# Mutations of a helical minibinder against a DUF3077 domain-containing protein

The binder covers a largely helical surface of the DUF3077 domain-containing protein, where leucine, methionine and aromatic side chains lie among polar and charged groups. All structures here are models, and the effects on binding are computed estimates that no experiment has tested.

Target sequence: MSGVITHAYTPWLNVDVMSEQECRAALKDLLQEAFAKDQQLIELKIGSHKLNDMLVKLLDLFISENYSKLHAEMKPMAEYLQEQRAAKAARKVH

Starting binder sequence: MSKKIKKKLQAFIVGLQTDQPVNVDEFKDILRNSAGKGDDQYLEVFFALLDAHESYPDKAEKIVSETFSDLEKS

This is the structural model for those sequences.
Amino acid sequence: MSGVITHAYTPWLNVDVMSEQECRAALKDLLQEAFAKDQQLIELKIGSHKLNDMLVKLLDLFISENYSKLHAEMKPMAEYLQEQRAAKAARKVH
Amino acid sequence: MSKKIKKKLQAFIVGLQTDQPVNVDEFKDILRNSAGKGDDQYLEVFFALLDAHESYPDKAEKIVSETFSDLEKS
Repeated sequence: MSGVITHAYTPWLNVDVMSEQECRAALKDLLQEAFAKDQQLIELKIGSHKLNDMLVKLLDLFISENYSKLHAEMKPMAEYLQEQRAAKAARKVH
Repeated sequence: MSKKIKKKLQAFIVGLQTDQPVNVDEFKDILRNSAGKGDDQYLEVFFALLDAHESYPDKAEKIVSETFSDLEKS
């Protein structure tokens, strides 16, 4: 069971041959899909704002030349990126 | 760093805070030119964060496009 919305499960609707009950069920499915997509867009917007705030915070530290605090904030990410590069360089599979 | 460079970076911050389009390549160039010796690892973090942030419009566009494609498919 997936909590991820997939468009592959949305059937092709032919309203000309559908009963009222079939149209009502299809409408419910479409509304649920639209709500799920709206939630995905909201989550993306929140994530974008969080990255935006982090960029601003780090830039403020960089501009103020507070390199000690800047480096401390960035260290976990710098270590992660270095580990990724080392793993990719050691890997022979493309 | 120079006052001119600080002003450019502060203008970029304003652009980010007001959701304005920003010139990513120009910003990366400014950071490269402002960084001192031994700053390469945190420049890489800045670039990775900026690239991740700039991917959000494309991800949002993809979600919208997939919704319309499902309705037409159809």

The binder has 74 residues and three helices. Helices 1 and 2 meet the target around Leu59 and Phe62, while helix 3 runs from target Leu81 across Leu55 to Lys37. All mutations are in the binder, and each mutant is compared with its parent, the best design up to that point.

Mutant 1 has proline in place of Ala35, a loop residue grazing target Phe62, and tryptophan in place of Tyr42, which rests on target Met74 from helix 3. It ranks about level with the parent and is not kept. Pro35 skims target Tyr67, and Trp42 spreads over target His71, Met74, Lys75 and Ala78. Binder Phe46 loses target Leu59, which may offset the added contacts.

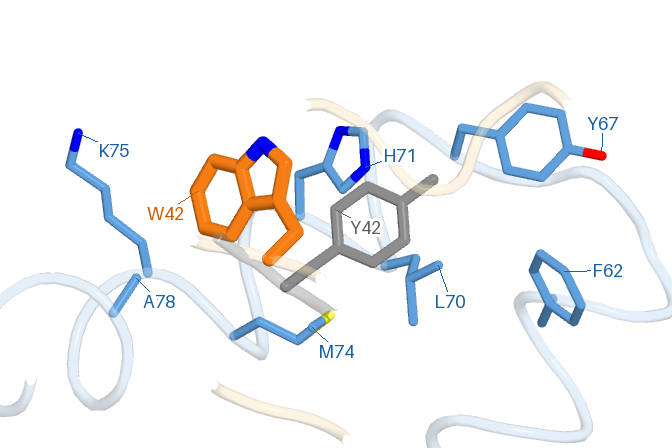
Tryptophan (orange) in place of Tyr42 (gray), with target residues including His71, Met74, Lys75 and Ala78 in blue. Only one of the repeated predictions is pictured each time, with dashes for its possible hydrogen bonds; the text follows the consensus of the predictions, so the two can differ.

Mutant 2 carries glycine in place of Leu31 and methionine in place of Gln41. Leu31, on helix 2, lies against target Phe62, and Gln41, on helix 3, just reaches target Ala78. The modelled interaction gets weaker, so the parent stays. The mutant cannot be placed reliably on the target. Glycine removes a hydrophobic contact and tends to destabilize helices, making it a plausible cause, though the two mutations are not separated here.

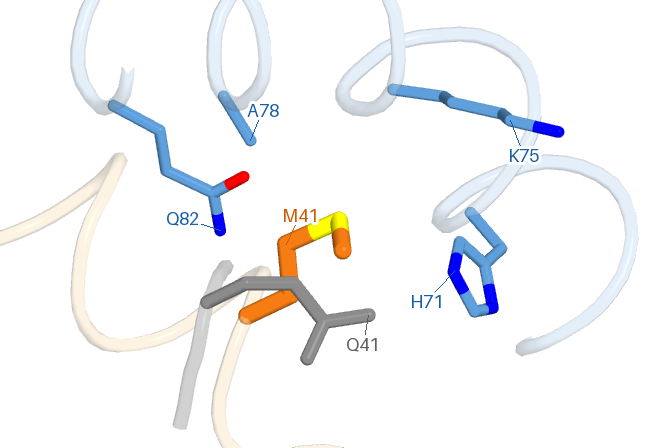
Methionine in place of Gln41, with target His71, Lys75, Ala78 and Gln82.

Mutant 3 puts threonine in place of Tyr42, the ring lying on target Met74. This is predicted to strengthen binding greatly, and the mutant becomes the parent. Thr42 keeps that contact and hydrogen-bonds to target His71. Binder Leu50 also meets target Leu55, and binder Glu66 forms a salt bridge with target Lys37, but both appeared in mutant 1 without net benefit. The likelier explanation is that a compact hydrogen-bonding residue fits here better than either large ring.

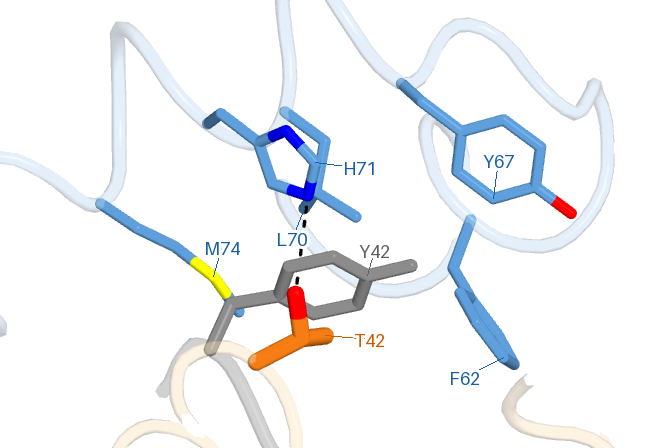
Threonine in place of Tyr42, with target Phe62, His71 and Met74.

Mutant 4 has tyrosine in place of both Asp19 and Glu44. Asp19 sits in a loop at the fringe of target His49 and Asn52, while Glu44, on helix 3, touches target Leu81 and pairs with target Arg85. The mutant comes out far behind in the prediction and is dropped. Tyr19 lies against His49 and Asn52, and Tyr44 retains Leu81 without the salt bridge. The binder shifts, and its Tyr56 and Lys59 leave target Leu44. Either the lost charge pair or the added bulk could be responsible.

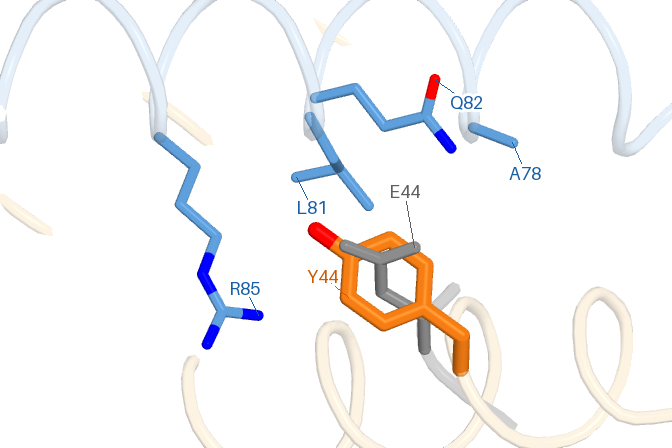
Tyrosine in place of Glu44, with target Leu81 and Arg85.

Mutant 5 combines lysine in place of Gly36, a loop residue with no lasting target contact, and methionine in place of Ala60, which brushes target Leu41 and Leu44 from helix 3. The modelled interaction gets stronger, and both mutations are carried forward. Lys36 leans on target Tyr67, and Met60 covers target Leu41, Leu44 and Lys45. Both long side chains probably bury surface that the small ones left open, although their separate contributions are unknown.

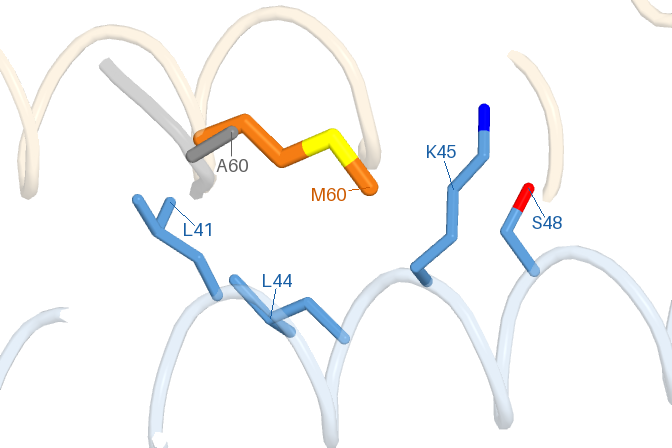
Methionine in place of Ala60, with target Leu41, Leu44 and Lys45.

Mutant 6 has isoleucine in place of Tyr56, whose ring on helix 3 spans target Leu44, Gly47, Ser48 and Leu51. Predicted binding hardly changes, and the parent is retained. Ile56 reaches only Leu44 and Ser48, suggesting that the full span of the ring is dispensable.

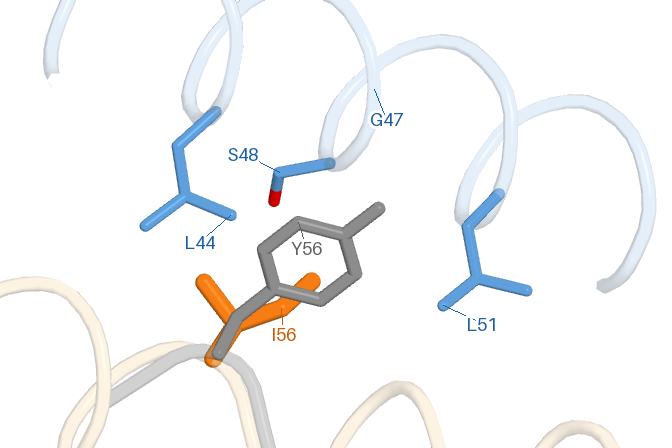
Isoleucine in place of Tyr56, with target Leu44, Gly47, Ser48 and Leu51.

Mutant 7 carries leucine in place of Phe27, a helix 2 contact for target Leu59, and serine in place of Glu66, the helix 3 salt-bridge partner of target Lys37. Together they are predicted to boost binding, giving a new parent. Leu27 still meets Leu59, while Ser66 only grazes target Glu33 and Lys37. Binder Ile13 gains target Asp60, and binder His53 gains target Leu55. The helices may settle more closely, but the contacts at the mutated positions do not explain the gain.

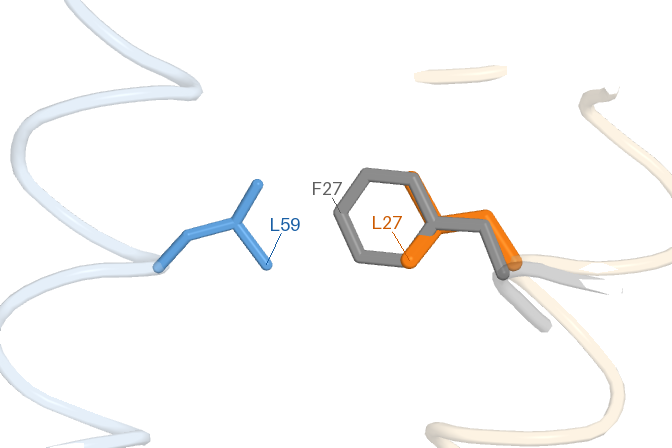
Leucine in place of Phe27, with target Leu59.

Mutant 8 puts leucine in place of Gln17, which touches target Val56 from helix 1. It ranks far lower and is discarded. Leu17 finds no stable partner and the binder moves, breaking the contacts of its Leu16, Ala35 and Lys36 with target Asn52, Phe62 and Tyr67, respectively. Glutamine may help set the binder's orientation, though its own contact does not show how.

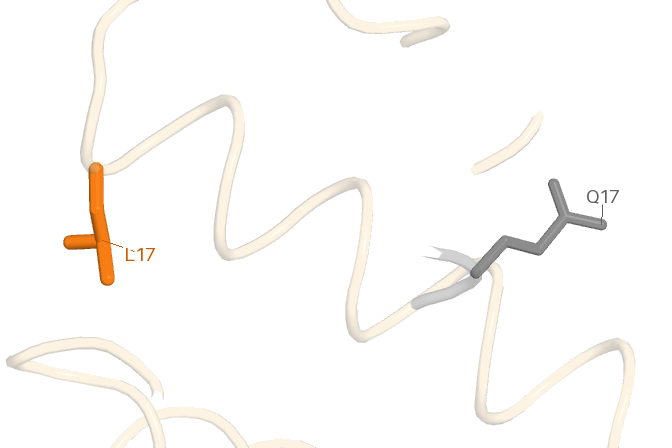
Leucine in place of Gln17, with the parent binder laid onto the new pose and no target residue near enough to draw.

Mutant 9 again has isoleucine in place of Tyr56, now in the updated parent, where the ring still covers target Leu44, Gly47, Ser48 and Leu51. The ranking is essentially unchanged, and tyrosine stays. Ile56 touches Ser48 alone. New contacts elsewhere, including a hydrogen bond from binder Asp19 to target Asn52, may balance the lost packing.

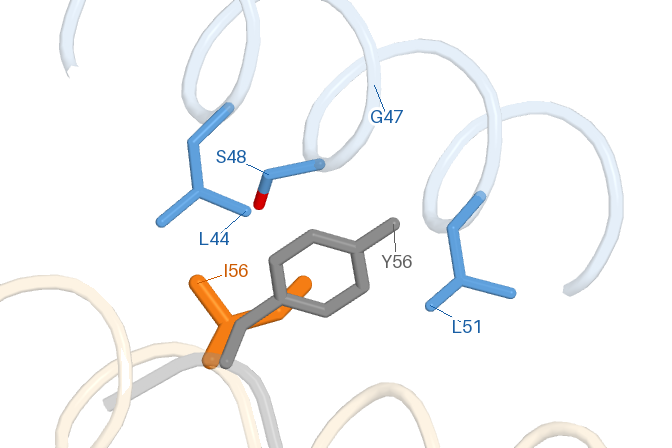
Isoleucine in place of Tyr56, beside target Leu44, Gly47, Ser48 and Leu51.

Mutant 10 has serine in place of Asp70, which lies late in helix 3 against the similarly charged target Glu33. It comes out even in the prediction and is not adopted. Ser70 hydrogen-bonds to Glu33 and touches target Asp29 and Leu30. The repulsion it removes may cost little, perhaps because water screens the charges.

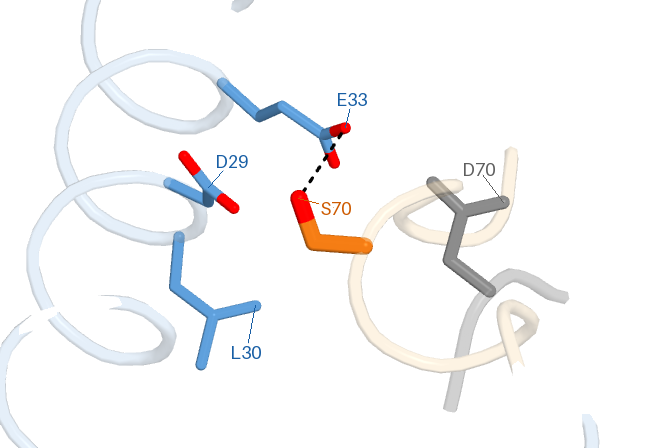
Serine in place of Asp70, with target Asp29, Leu30 and Glu33 and the parent binder laid onto the new pose.

Mutant 11 alters helix 3 with isoleucine in place of Val45 and asparagine in place of Ile63. Val45 sits among target Met74, Met77 and Ala78, and Ile63 among target Lys37, Gln40, Leu41 and Leu44. The pair is predicted to weaken binding and is set aside. Ile45 keeps the same neighbors, whereas Asn63 trades its packing for a hydrogen bond to Gln40. That loss of hydrophobic contact is the likelier cause, though crowding at position 45 cannot be excluded.

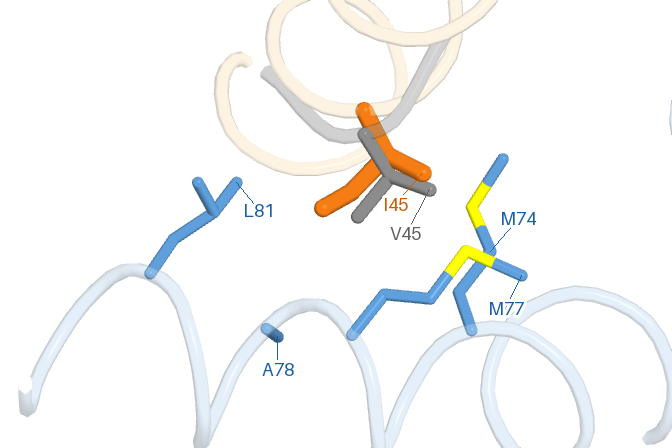
Isoleucine in place of Val45, with target Met74, Met77 and Ala78.

Mutant 12 carries tryptophan in place of His53 and isoleucine in place of Tyr56. His53, on helix 3, touches target Leu51 and Leu55 and hydrogen-bonds to target Asn52, while Tyr56 lies along the target from Leu44 to Leu51. The modelled interaction is about as strong as before, and neither mutation is kept. Trp53 contacts the same residues without the hydrogen bond, and Ile56 retains only target Ser48. The larger ring may compensate for these losses.

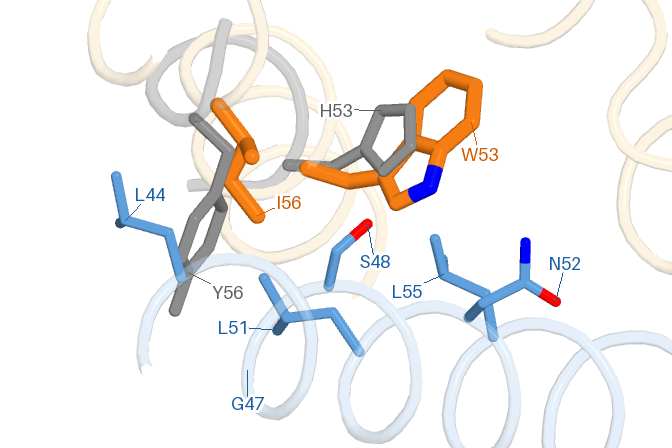
Tryptophan in place of His53 and isoleucine in place of Tyr56, with target Ser48, Leu51, Asn52 and Leu55.

Mutant 13 has asparagine in place of Leu31, the helix 2 neighbor of target Phe62. This is predicted to diminish binding sharply, and leucine is retained. No dependable binding arrangement emerges. Asparagine is similar in size but polar, so this result, with mutant 2, suggests that hydrophobic bulk here supports the interface, the binder's fold, or both.

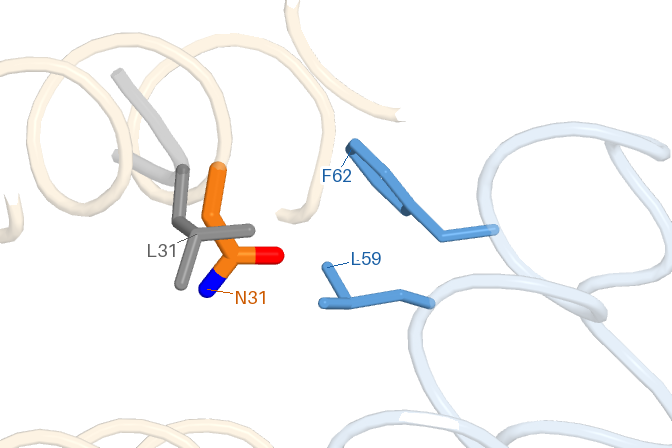
Asparagine in place of Leu31, with target Leu59 and Phe62.

Mutant 14 puts histidine in place of Ala48, which meets target Leu81 from helix 3. It ranks alongside the parent, which stays. His48 additionally reaches target Met77, so the site seems to have room for a larger residue without rewarding it.

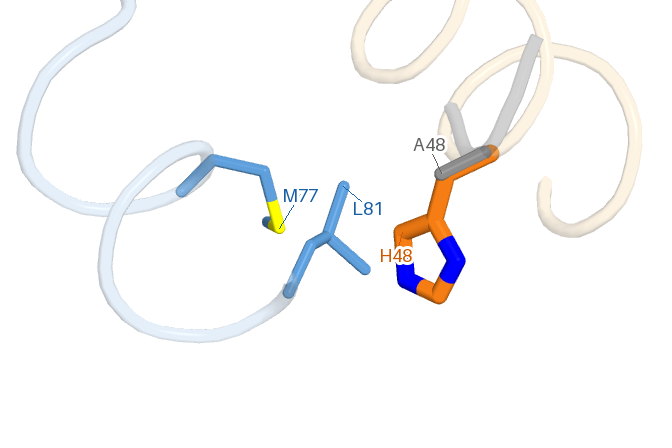
Histidine in place of Ala48, with target Met77 and Leu81.

Mutant 15 pairs tryptophan in place of His53, which contacts target Leu51, Asn52 and Leu55, with serine in place of Asp70, next to target Glu33. The prediction shows no real change, and the parent stands. Trp53 again replaces the Asn52 hydrogen bond with packing, and Ser70 again hydrogen-bonds to Glu33. As in mutants 10 and 12, both appear to be tolerated without adding an advantage.

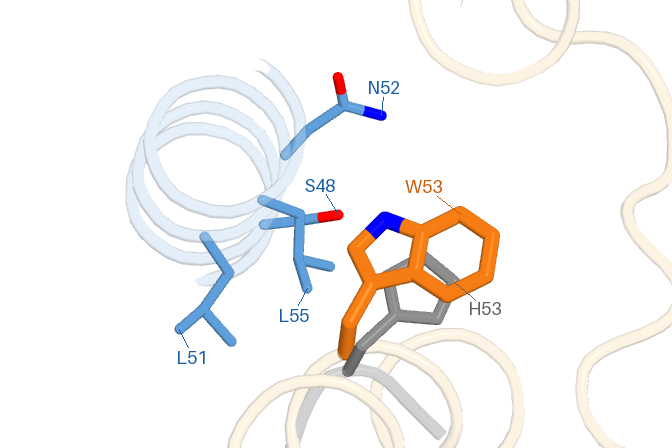
Tryptophan in place of His53, with target Leu51, Asn52 and Leu55.

Mutant 16 has lysine in place of Phe46, whose ring extends from helix 3 among target Leu58, Leu59, Phe62 and Met74. The modelled interaction gets much weaker, and the mutation is dropped. The binder's position becomes too uncertain to assign contacts. Losing the ring and bringing a charge into this nonpolar patch probably both carry a cost.

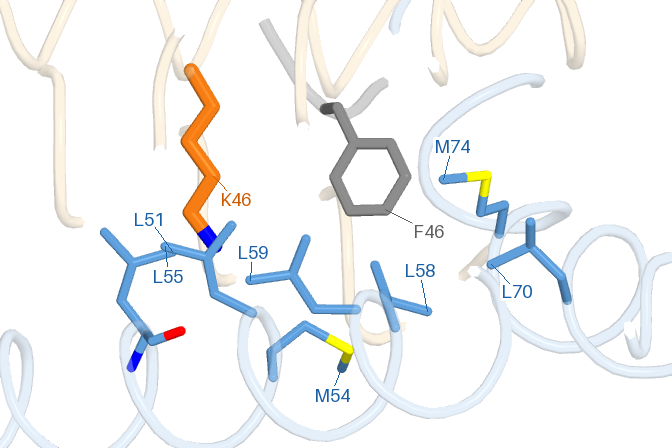
Lysine in place of Phe46, with the mutant laid onto the parent's pose beside target Leu55, Leu58, Leu59 and Met74.

The best design overall is mutant 7, which ranks far higher than the starting binder and has a confidently predicted interface. It carries leucine in place of Phe27, lysine in place of Gly36, threonine in place of Tyr42, methionine in place of Ala60 and serine in place of Glu66.

Final binder sequence: MSKKIKKKLQAFIVGLQTDQPVNVDELKDILRNSAKKGDDQTLEVFFALLDAHESYPDKMEKIVSSTFSDLEKS

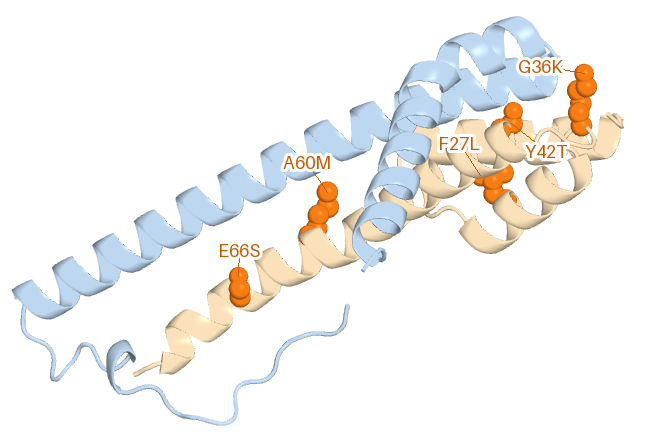
The final complex, with the target in pale blue, the binder in pale orange and side chains that differ from the start as orange spheres.

The predictions favor a hydrophobic center, with binder Leu31 and Phe46 against target Phe62 and its neighbors, flanked by binder Leu27 and the untested Leu9, Ile13, Leu16 and Leu49. At binder position 42 they prefer a small hydrogen-bonding residue facing target His71 to a large aromatic one. They also favor nonpolar side chains at binder positions 60 and 63, over target Leu41 and Leu44, and lysine at 36 beside target Tyr67, although this evidence comes from paired mutations.

Binder positions 48, 53, 56 and 70 accept the alternatives tried, and the salt bridge from position 66 appears dispensable. The predictions disfavor a polar residue at binder position 31, a charge at 46, leucine in place of Gln17, and tyrosines at 19 and 44 together, which remove the salt bridge to target Arg85.